Sequence changes in a designed minibinder against a bacterial holo-[acyl-carrier-protein] synthase

The target is holo-[acyl-carrier-protein] synthase from Bacteria; the sequence used may be one domain of it.

Target sequence: MEIGVDIVEIDRIKKAVNNENFIRKIFTKEEINSIKQKKGESLYRHVAGRFAAKEAVSKVLGTGIGFFRWKDIEILPDKFGKPVVRLYGKALELAESRGFTRLLVSISHCRDYAVAFSMAEGGVKDESGKSFDDEADRQEGH

Starting binder design: MDVFEQLKKQVEELMEKLKVSEKDKKEIYKELEKFKKDKDAFKKAMEYLAEIAILLAKAGGKSSNIEEVKEAIRKAMKELAEEYKKLKKKQ

Structure prediction before any mutation:
Amino acid sequence: MEIGVDIVEIDRIKKAVNNENFIRKIFTKEEINSIKQKKGESLYRHVAGRFAAKEAVSKVLGTGIGFFRWKDIEILPDKFGKPVVRLYGKALELAESRGFTRLLVSISHCRDYAVAFSMAEGGVKDESGKSFDDEADRQEGH
Amino acid sequence: MDVFEQLKKQVEELMEKLKVSEKDKKEIYKELEKFKKDKDAFKKAMEYLAEIAILLAKAGGKSSNIEEVKEAIRKAMKELAEEYKKLKKKQ
């Protein structure tokens, strides 16, 4: 079992969110689309939450972000609104090489902070041979 | 590196990032030692992580309502624990 945790001050995000280079470096096109409608504090909280989540996931992978791109970790809500991690590129290769079968993430925030937790478990592969989203081609549009 | 050492390293980095006081560091290290010494630590991992995260947020906080922070963190950890249980049942 591997565990990651990160905490991000939302005030840092307020200062950074208007920097287009920051947003494009960190987030996939799909992640940007998912927050387009949000404004004010809602925008800052959601951006902070996903940033913290990417940090937490990178700690589970054990190398930090420098080994792969921020965009190699994508976090989007499922149909119930729960965050789901999808890995691409070198992040996906690393997770597969370590035998991780599932990577989970949880995000919370309050007024001043976003907190993210992540965990991975290796061992049992399902019969389909998939442990994560293996749609690596999805990143070609970004 | 084992799970405890990975967590300790992550927590130490967060304490520096959040400029945690020496008083609050002592409290956080005490919780880390409980985790290290607990023979059931992996069963209670989510509880230890939640308490450590609460202490970190409190120590780095400016004017947060501490009860709001506790509620948010514990809710997130409960959700993660539920997802983990679903994963184990499918195995």

Every structure and every outcome described here is computed by a model; none has been measured in an experiment.

The first design combines Lys62→Tyr + Leu80→Tyr. It is predicted to bind far worse than the starting design, which remains the current lead. In the lead, binder Leu80, on helix 4, packs against target Leu104, Val105, Ser106, Phe117 and Met119, while binder Lys62, in a loop, lies only loosely near target Glu9, Asp11 and Tyr113. With both tyrosines the model no longer places the binder reliably, so no new contacts can be read. A likely reason is that tyrosine, larger than leucine and carrying a polar hydroxyl, suits the greasy surface under position 80 poorly, though the two changes are not separated.

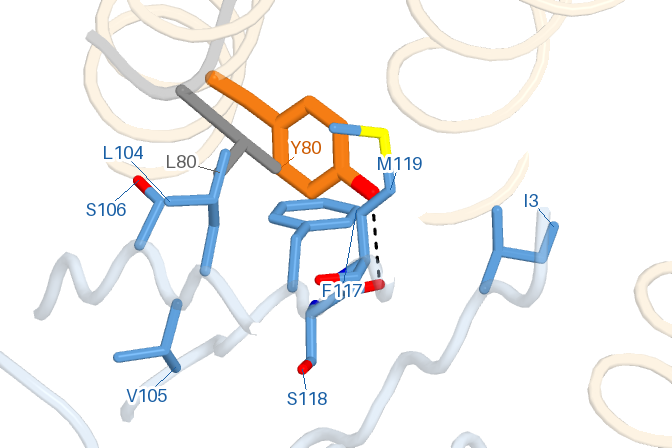
Close-up of Leu80→Tyr, with the old side chain in gray, the new one in orange and target residues Ile3, Leu104, Val105, Ser106, Phe117, Ser118 and Met119 in blue. Dashes in these pictures mark polar contacts in a single prediction; some don't hold up in repeat predictions, and the text doesn't count them.

The next design carries Gln10→Leu + Leu18→Pro + Lys62→Tyr. The complex is predicted to be strongly destabilized, and the starting design stays in the lead. Binder Gln10, on helix 1, uses its side chain to hydrogen-bond to the backbone of target Ile3 and Val5, and it also packs on target Gly4 and Lys59. Binder Leu18, on the same helix, packs on target Glu9. The variant again has no dependable placement. Leucine cannot make the side-chain hydrogen bonds of glutamine, and proline tends to disrupt helices; either may contribute, and the test cannot say which matters more.

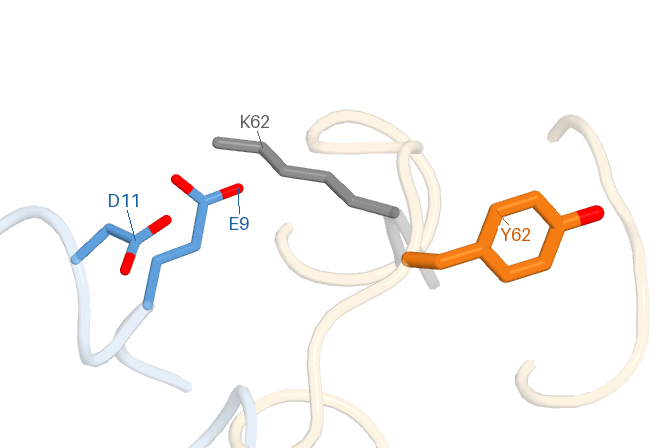
Close-up of Lys62→Tyr, with the variant laid onto the earlier design's pose and target residues Glu9 and Asp11 drawn.

Met46→Ser + Glu68→Asp follows. The modelled interaction is about as strong as before, so the changes are not carried forward. Binder Met46, on helix 3, packs on target Met119, and binder Glu68, on helix 4, packs on target Cys110; neither replacement keeps a steady contact. Elsewhere, binder Tyr84 gains packing on target Met1, while binder Leu49 loses target Ile3 and binder Glu83 loses its packing on target Lys82. The inference is that the two lost contacts contribute little, or that their loss is offset.

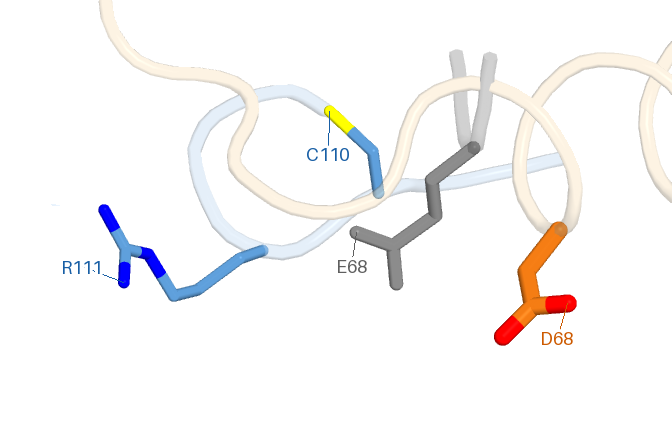
Close-up of Glu68→Asp, with target residues Cys110 and Arg111 drawn.

The next design has Phe42→Met + Ile73→Val. It is predicted to bind better and becomes the current lead. On helix 3, binder Phe42 packs on target Met1, whereas Met42 only grazes it. On helix 4, Val73 keeps the packing of Ile73 on target Val115 and Phe117. Binder Glu68 and Val69 lose contact with target Cys110, and binder Glu83 no longer packs on target Lys82. The listed contacts shrink rather than grow, so they do not explain the gain, and the two changes cannot be credited separately.

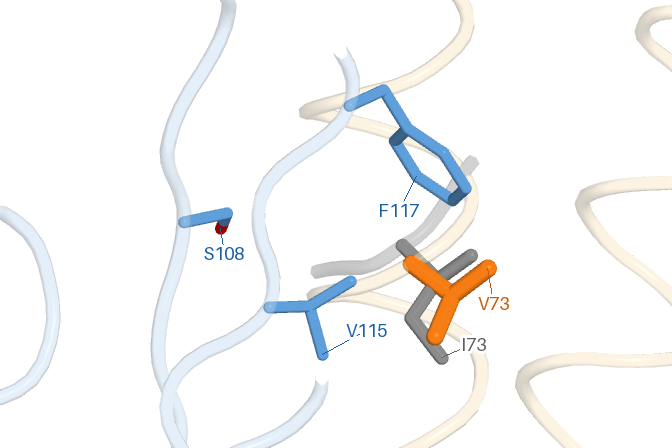
Close-up of Ile73→Val, with target residues Ser108, Val115 and Phe117 drawn.

Gln6→Asn is then tested alone, on helix 1. The complex is predicted to be more stable, and asparagine is carried forward. Binder Gln6 hydrogen-bonds to target Glu2 and to the backbone of target Ile3; Asn6 keeps only the bond to Glu2. Binder Leu87, on helix 4, gains packing on target Glu121. The shorter side chain retains the amide group needed for the Glu2 bond, but why it should do better than glutamine is not evident from the contacts.

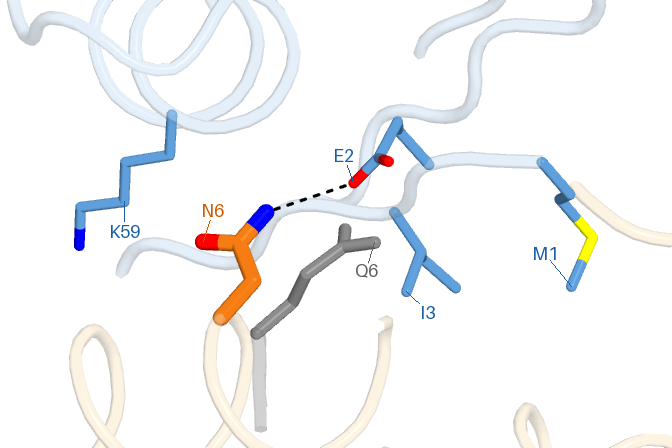
Close-up of Gln6→Asn, with target residues Met1, Glu2, Ile3 and Lys59 drawn.

Lys62→Pro + Val73→Ile changes the loop and restores the original residue on helix 4. This design is predicted to bind worse, and the current lead is kept. Binder Lys62 packs on target Glu9, Asp112 and Tyr113, while Pro62 is only loosely near Asp112. Ile73 still packs on target Phe117 but not on Val115. Binder Ala57 and Ser64 lose backbone hydrogen bonds to target Tyr113 and Asp112, and binder Glu68 loses its salt bridge with target Arg111. Binder Gly60 gains a backbone hydrogen bond to Tyr113. Losing a positive charge beside acidic target residues may be part of the cost.

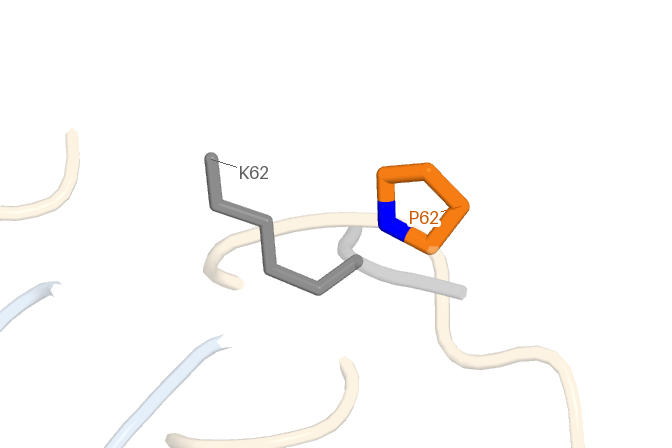
Close-up of Lys62→Pro, with the old binder laid onto the new pose; no target residue is close enough to be drawn.

Leu80→Ala + Tyr84→Phe alters two positions on helix 4. The modelled interaction becomes far weaker, and the lead does not change. Binder Leu80 packs on target Leu104, Val105, Phe117, Ser118 and Met119; Ala80 has only faint contact with target Ser106 and Met119. Phe84, by contrast, keeps target Met119 and adds packing on Met1 and Glu121. Since contacts grow at 84 and collapse at 80, the small size of alanine is the likelier problem, although the pair does not prove it.

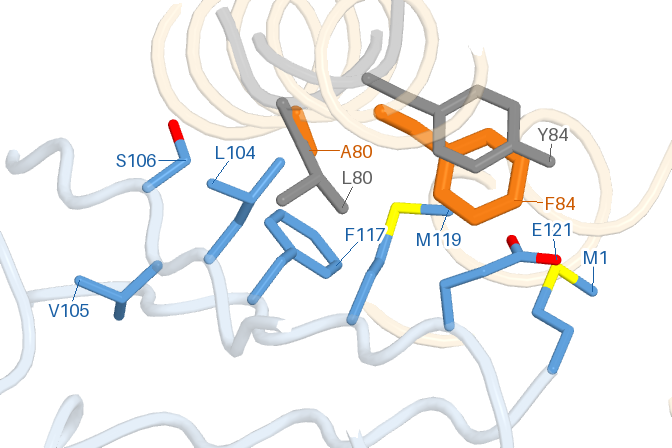
Close-up of Leu80→Ala and Tyr84→Phe, with target residues Met1, Leu104, Val105, Ser106, Phe117, Met119 and Glu121 drawn.

Val3→Met + Lys43→Glu comes next. This design is predicted to bind better and becomes the current lead. Position 3, on helix 1, has only a loose contact with target Met1 both before and after the change. Position 43, on helix 3, has no steady target contact with either lysine or glutamate. The contacts therefore do not explain the improvement, and neither change can be singled out.

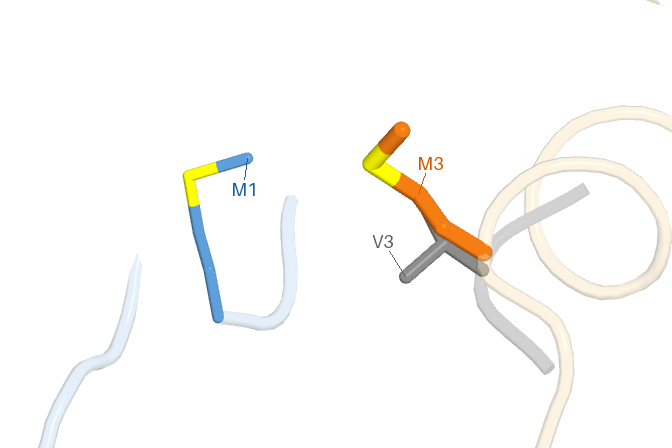
Close-up of Val3→Met, with target residue Met1 drawn.

Leu80→Arg is made alone. It is predicted to destabilize the complex severely, and Leu80 is retained. The packing of binder Leu80 on target Leu104, Val105, Phe117, Ser118 and Met119 disappears. Arg80 instead makes a side-chain hydrogen bond to the backbone of target Pro83. Binder Leu18, Leu49 and Ala76 also lose packing, on target Glu9, Val5 and Phe117 respectively. The probable reason is that a charged side chain is a poor substitute for a greasy one on this largely nonpolar patch. Here the outcome belongs to position 80 alone.

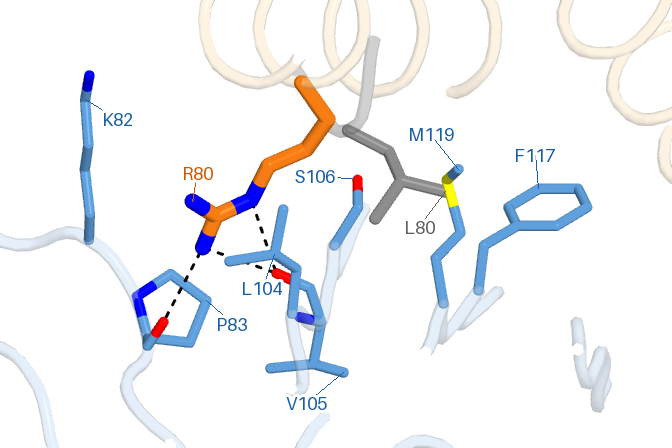
Close-up of Leu80→Arg, with target residues Lys82, Pro83, Leu104, Val105, Ser106, Phe117 and Met119 drawn.

Ala76→Arg + Glu83→Asp changes helix 4 again. The design is predicted to bind far worse, so the lead stands. Binder Ala76 makes a backbone hydrogen bond to target Ser106 and packs on target Phe117; Arg76 loses both and packs on target Ser108. Asp83 keeps the salt bridge with target Lys82 but not the packing of Glu83 on Lys82 and Leu104. Binder Leu7 and Leu49 also lose packing on target Ile3 and Val5. Arginine is probably too large for the space alanine occupies, but the contribution of Asp83 remains open.

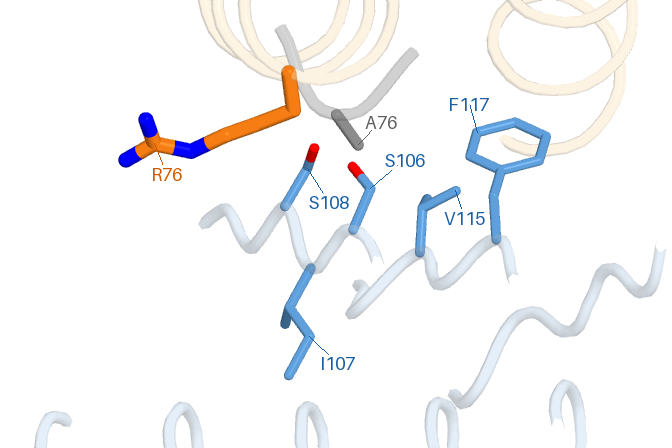
Close-up of Ala76→Arg, with target residues Ser106, Ile107, Ser108, Val115 and Phe117 drawn.

Leu14→Tyr + Leu80→Val pairs helix 1 with helix 4. The modelled interaction is far weaker, and neither change is kept. Tyr14 appears to gain: where binder Leu14 packs on target Asp6, the tyrosine also packs on Ile7 and hydrogen-bonds to Asp6 and to the backbone of Ile7. However, binder Lys17 loses its salt bridge with Asp6 and its own bond to the backbone of Ile7. Val80 keeps target Leu104 and Met119 but loses Val105, Phe117 and Ser118. Valine is smaller than leucine, which may explain the thinner packing; the split between the two changes is unknown.

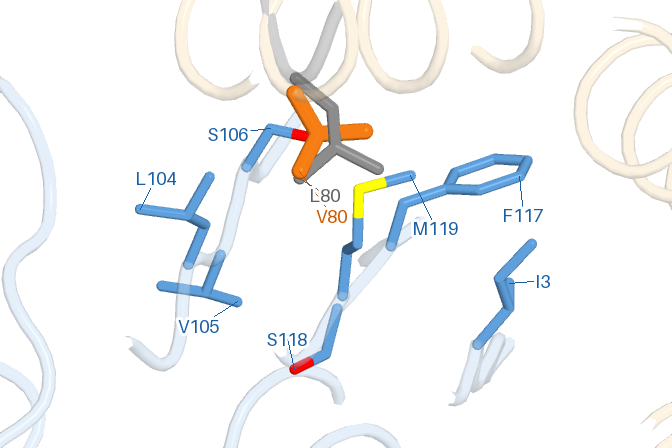
Close-up of Leu80→Val, with target residues Ile3, Leu104, Val105, Ser106, Phe117, Ser118 and Met119 drawn.

Lys62→Asn + Tyr84→Asp is predicted to bind worse than the current lead, which is kept. Binder Lys62 packs on target Glu9, Asp112 and Tyr113 and makes a backbone hydrogen bond to Tyr113. Asn62 keeps the packing on Asp112 and Tyr113 and hydrogen-bonds to Tyr113, but loses Glu9. Asp84 still packs on target Met119 and gains a salt bridge with target Arg102, yet it sits near target Glu121. Repulsion between these two negative charges may offset the new salt bridge.

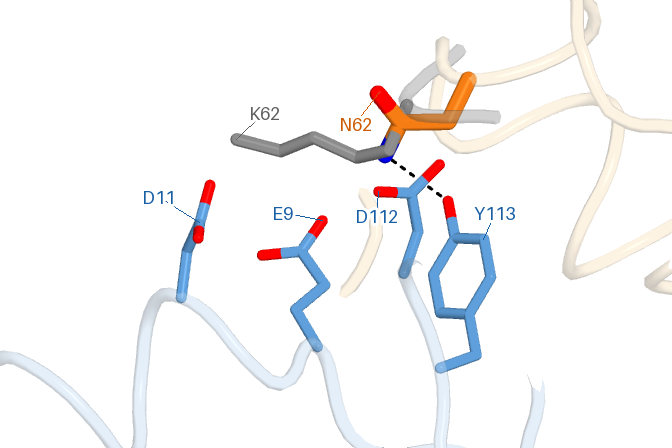
Close-up of Lys62→Asn, with target residues Glu9, Asp11, Asp112 and Tyr113 drawn.

Gln10→Ile + Glu68→Leu replaces two polar side chains with greasy ones. The complex is predicted to be far less stable, and the lead is unchanged. Binder Gln10 loses its side-chain hydrogen bonds to the backbone of target Ile3 and Val5, along with its packing on target Lys59. Binder Glu68 loses its salt bridge with target Arg111. Neither new residue has a steady contact, and the whole binder settles in a different pose. Isoleucine and leucine cannot replace these polar interactions, which plausibly contributes to the shift.

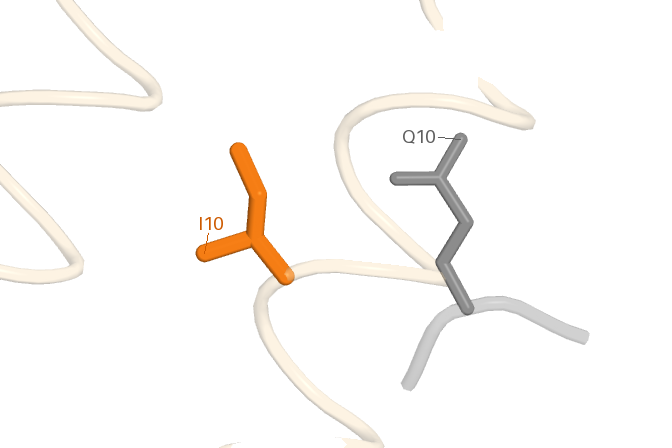
Close-up of Gln10→Ile, with the old binder laid onto the new pose; no target residue is close enough to be drawn.

Ala53→Arg + Ala76→Thr enlarges two alanines. This design is predicted to bind far worse, and both alanines stay. In the lead, binder Ala53, on helix 3, packs on target Phe117, and binder Ala76 packs on the same residue while its backbone hydrogen-bonds to target Ser106. The variant has no reliable placement. Both replacements are larger and more polar than alanine, a plausible reason for the failure, but their effects cannot be divided.

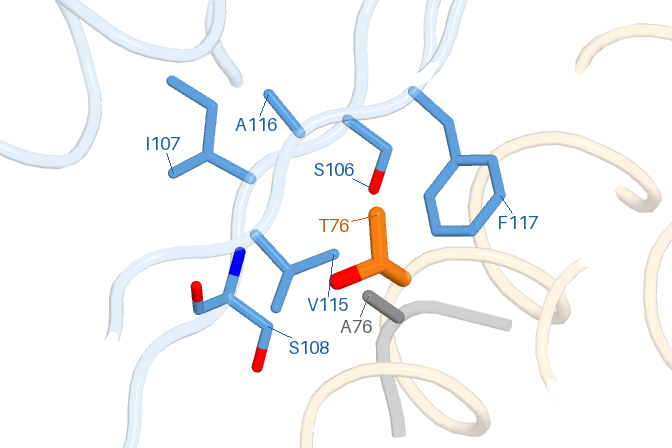
Close-up of Ala76→Thr, with target residues Ser106, Ile107, Ser108, Val115, Ala116 and Phe117 drawn.

Tyr48→His + Ser64→Ile + Lys85→Gln follows. The modelled interaction gets stronger, and all three changes enter the current lead. Positions 48 and 85 have no steady target contact before or after. In the loop, binder Ser64 is only marginally near target Asp112, whereas Ile64 packs on target Tyr113. Binder Asn6 gains a side-chain hydrogen bond to the backbone of target Lys59, and binder Met42 now packs on target Met1. Binder Lys62 loses its contacts with Tyr113. A greasy side chain against an aromatic ring may help, but the three changes are not tested apart.

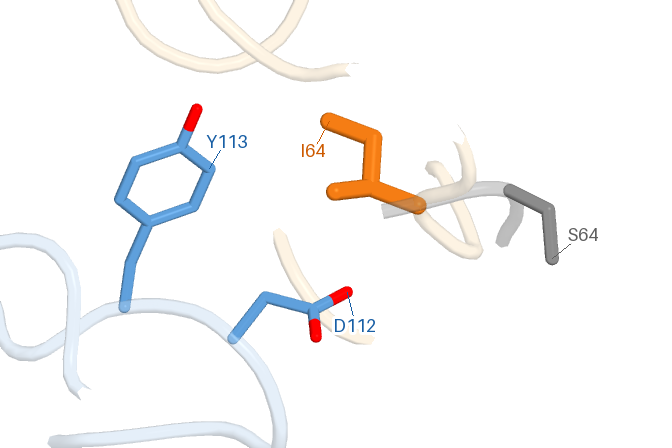
Close-up of Ser64→Ile, with target residues Asp112 and Tyr113 drawn.

Phe35→Leu + Ala57→Ser + Met77→Ile is predicted to weaken binding, and the lead holds. Binder Phe35, on helix 2, is only loosely near target Ile3, and Leu35 has no steady contact. Ser57 keeps both the backbone hydrogen bond to target Tyr113 and the packing on it, and Ile77 still packs on target Phe117. Binder Met3 loses target Met1, while binder Leu18 regains target Glu9. These small differences leave the result largely unexplained.

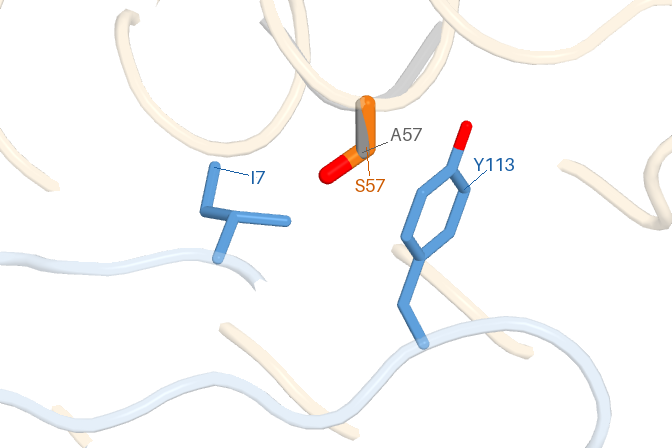
Close-up of Ala57→Ser, with target residues Ile7 and Tyr113 drawn.

Leu49→Phe + Glu83→Val is predicted to destabilize the complex greatly, so it is set aside. Phe49 packs on the same target residues as binder Leu49: Ile3, Val5 and Phe117. Val83 keeps the packing on target Leu104 but loses both the packing and the salt bridge with target Lys82. Binder Asn6 also loses its bond to the backbone of target Lys59. Valine has no charge with which to pair with lysine, a likely part of the loss, though Phe49 may also contribute.

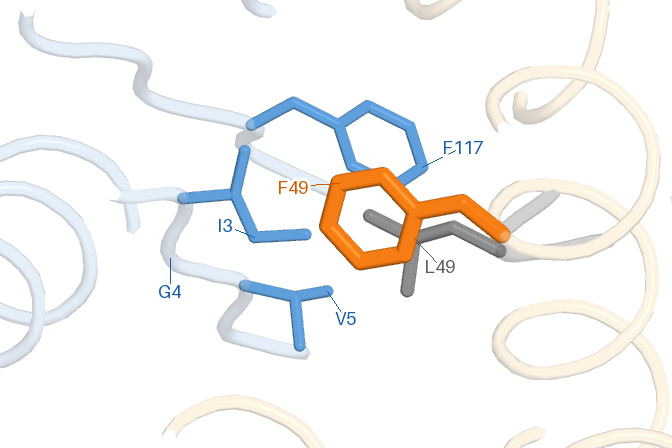
Close-up of Leu49→Phe, with target residues Ile3, Gly4, Val5 and Phe117 drawn.

Lys62→Met + Ile64→Arg + Tyr84→His is predicted to bind worse than the current lead, which is retained. Met62 gains packing on target Ile7 and Tyr113, but Arg64 gives up the packing of Ile64 on Tyr113 and lies only loosely near target Asp112. His84 keeps target Met119 and hydrogen-bonds to target Glu121, while losing Met1. Binder Ala57 loses both its packing on Tyr113 and its backbone hydrogen bond to it. Exchanging a greasy residue for a charged one at 64 may weaken the fit around Tyr113, but three changes are mixed here.

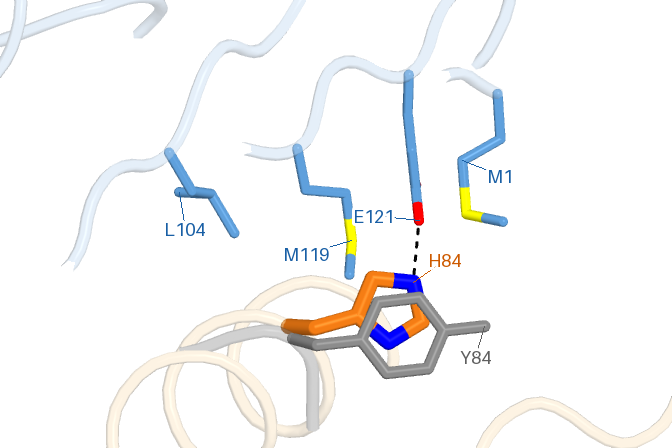
Close-up of Tyr84→His, with target residues Met1, Leu104, Met119 and Glu121 drawn.

The overall best is therefore the design that gained Tyr48→His + Ser64→Ile + Lys85→Gln, on top of Val3→Met, Gln6→Asn, Phe42→Met, Lys43→Glu and Ile73→Val. It is predicted to bind far better than the starting design, with a confidently modelled interface.

Final binder design: MDMFENLKKQVEELMEKLKVSEKDKKEIYKELEKFKKDKDAMEKAMEHLAEIAILLAKAGGKSINIEEVKEAVRKAMKELAEEYQKLKKKQ

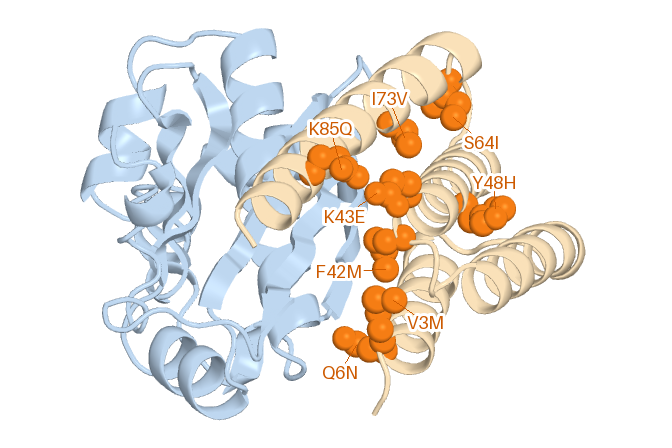
The whole final complex, with the target in pale blue, the binder in pale orange and the side chains that differ from the start as orange spheres.

What the predictions favor for this target is, first, a greasy side chain of leucine's size at binder position 80, facing target Leu104, Val105, Phe117 and Met119. Arginine alone is predicted to be very harmful there; tyrosine, alanine and valine also accompany large losses, but always with another change. Nearby, small alanines at 53 and 76 suit the surface around target Phe117, and larger or more polar replacements are best avoided, though they too were tested only in pairs. Valine at 73 keeps useful packing on target Val115 and Phe117.

On helix 1, the predictions favor a side chain at position 10 that can hydrogen-bond to the backbone of target Ile3 and Val5; both greasy replacements came in designs that fared far worse. Asparagine at 6 is favored over glutamine, the one improvement traced to a single change. At 83, glutamate combines a salt bridge to target Lys82 with packing on Leu104, and neither aspartate nor valine keeps both.

Around target Tyr113, isoleucine at 64 looks promising, while arginine there accompanies a loss. Lysine at 62 is worth keeping near the acidic target residues, and tyrosine at 84 near target Met1 and Met119, since every design replacing either is predicted to be worse, always alongside other changes. Finally, counting contacts is not enough: several improvements arrive with few new contacts or none, and their causes remain open.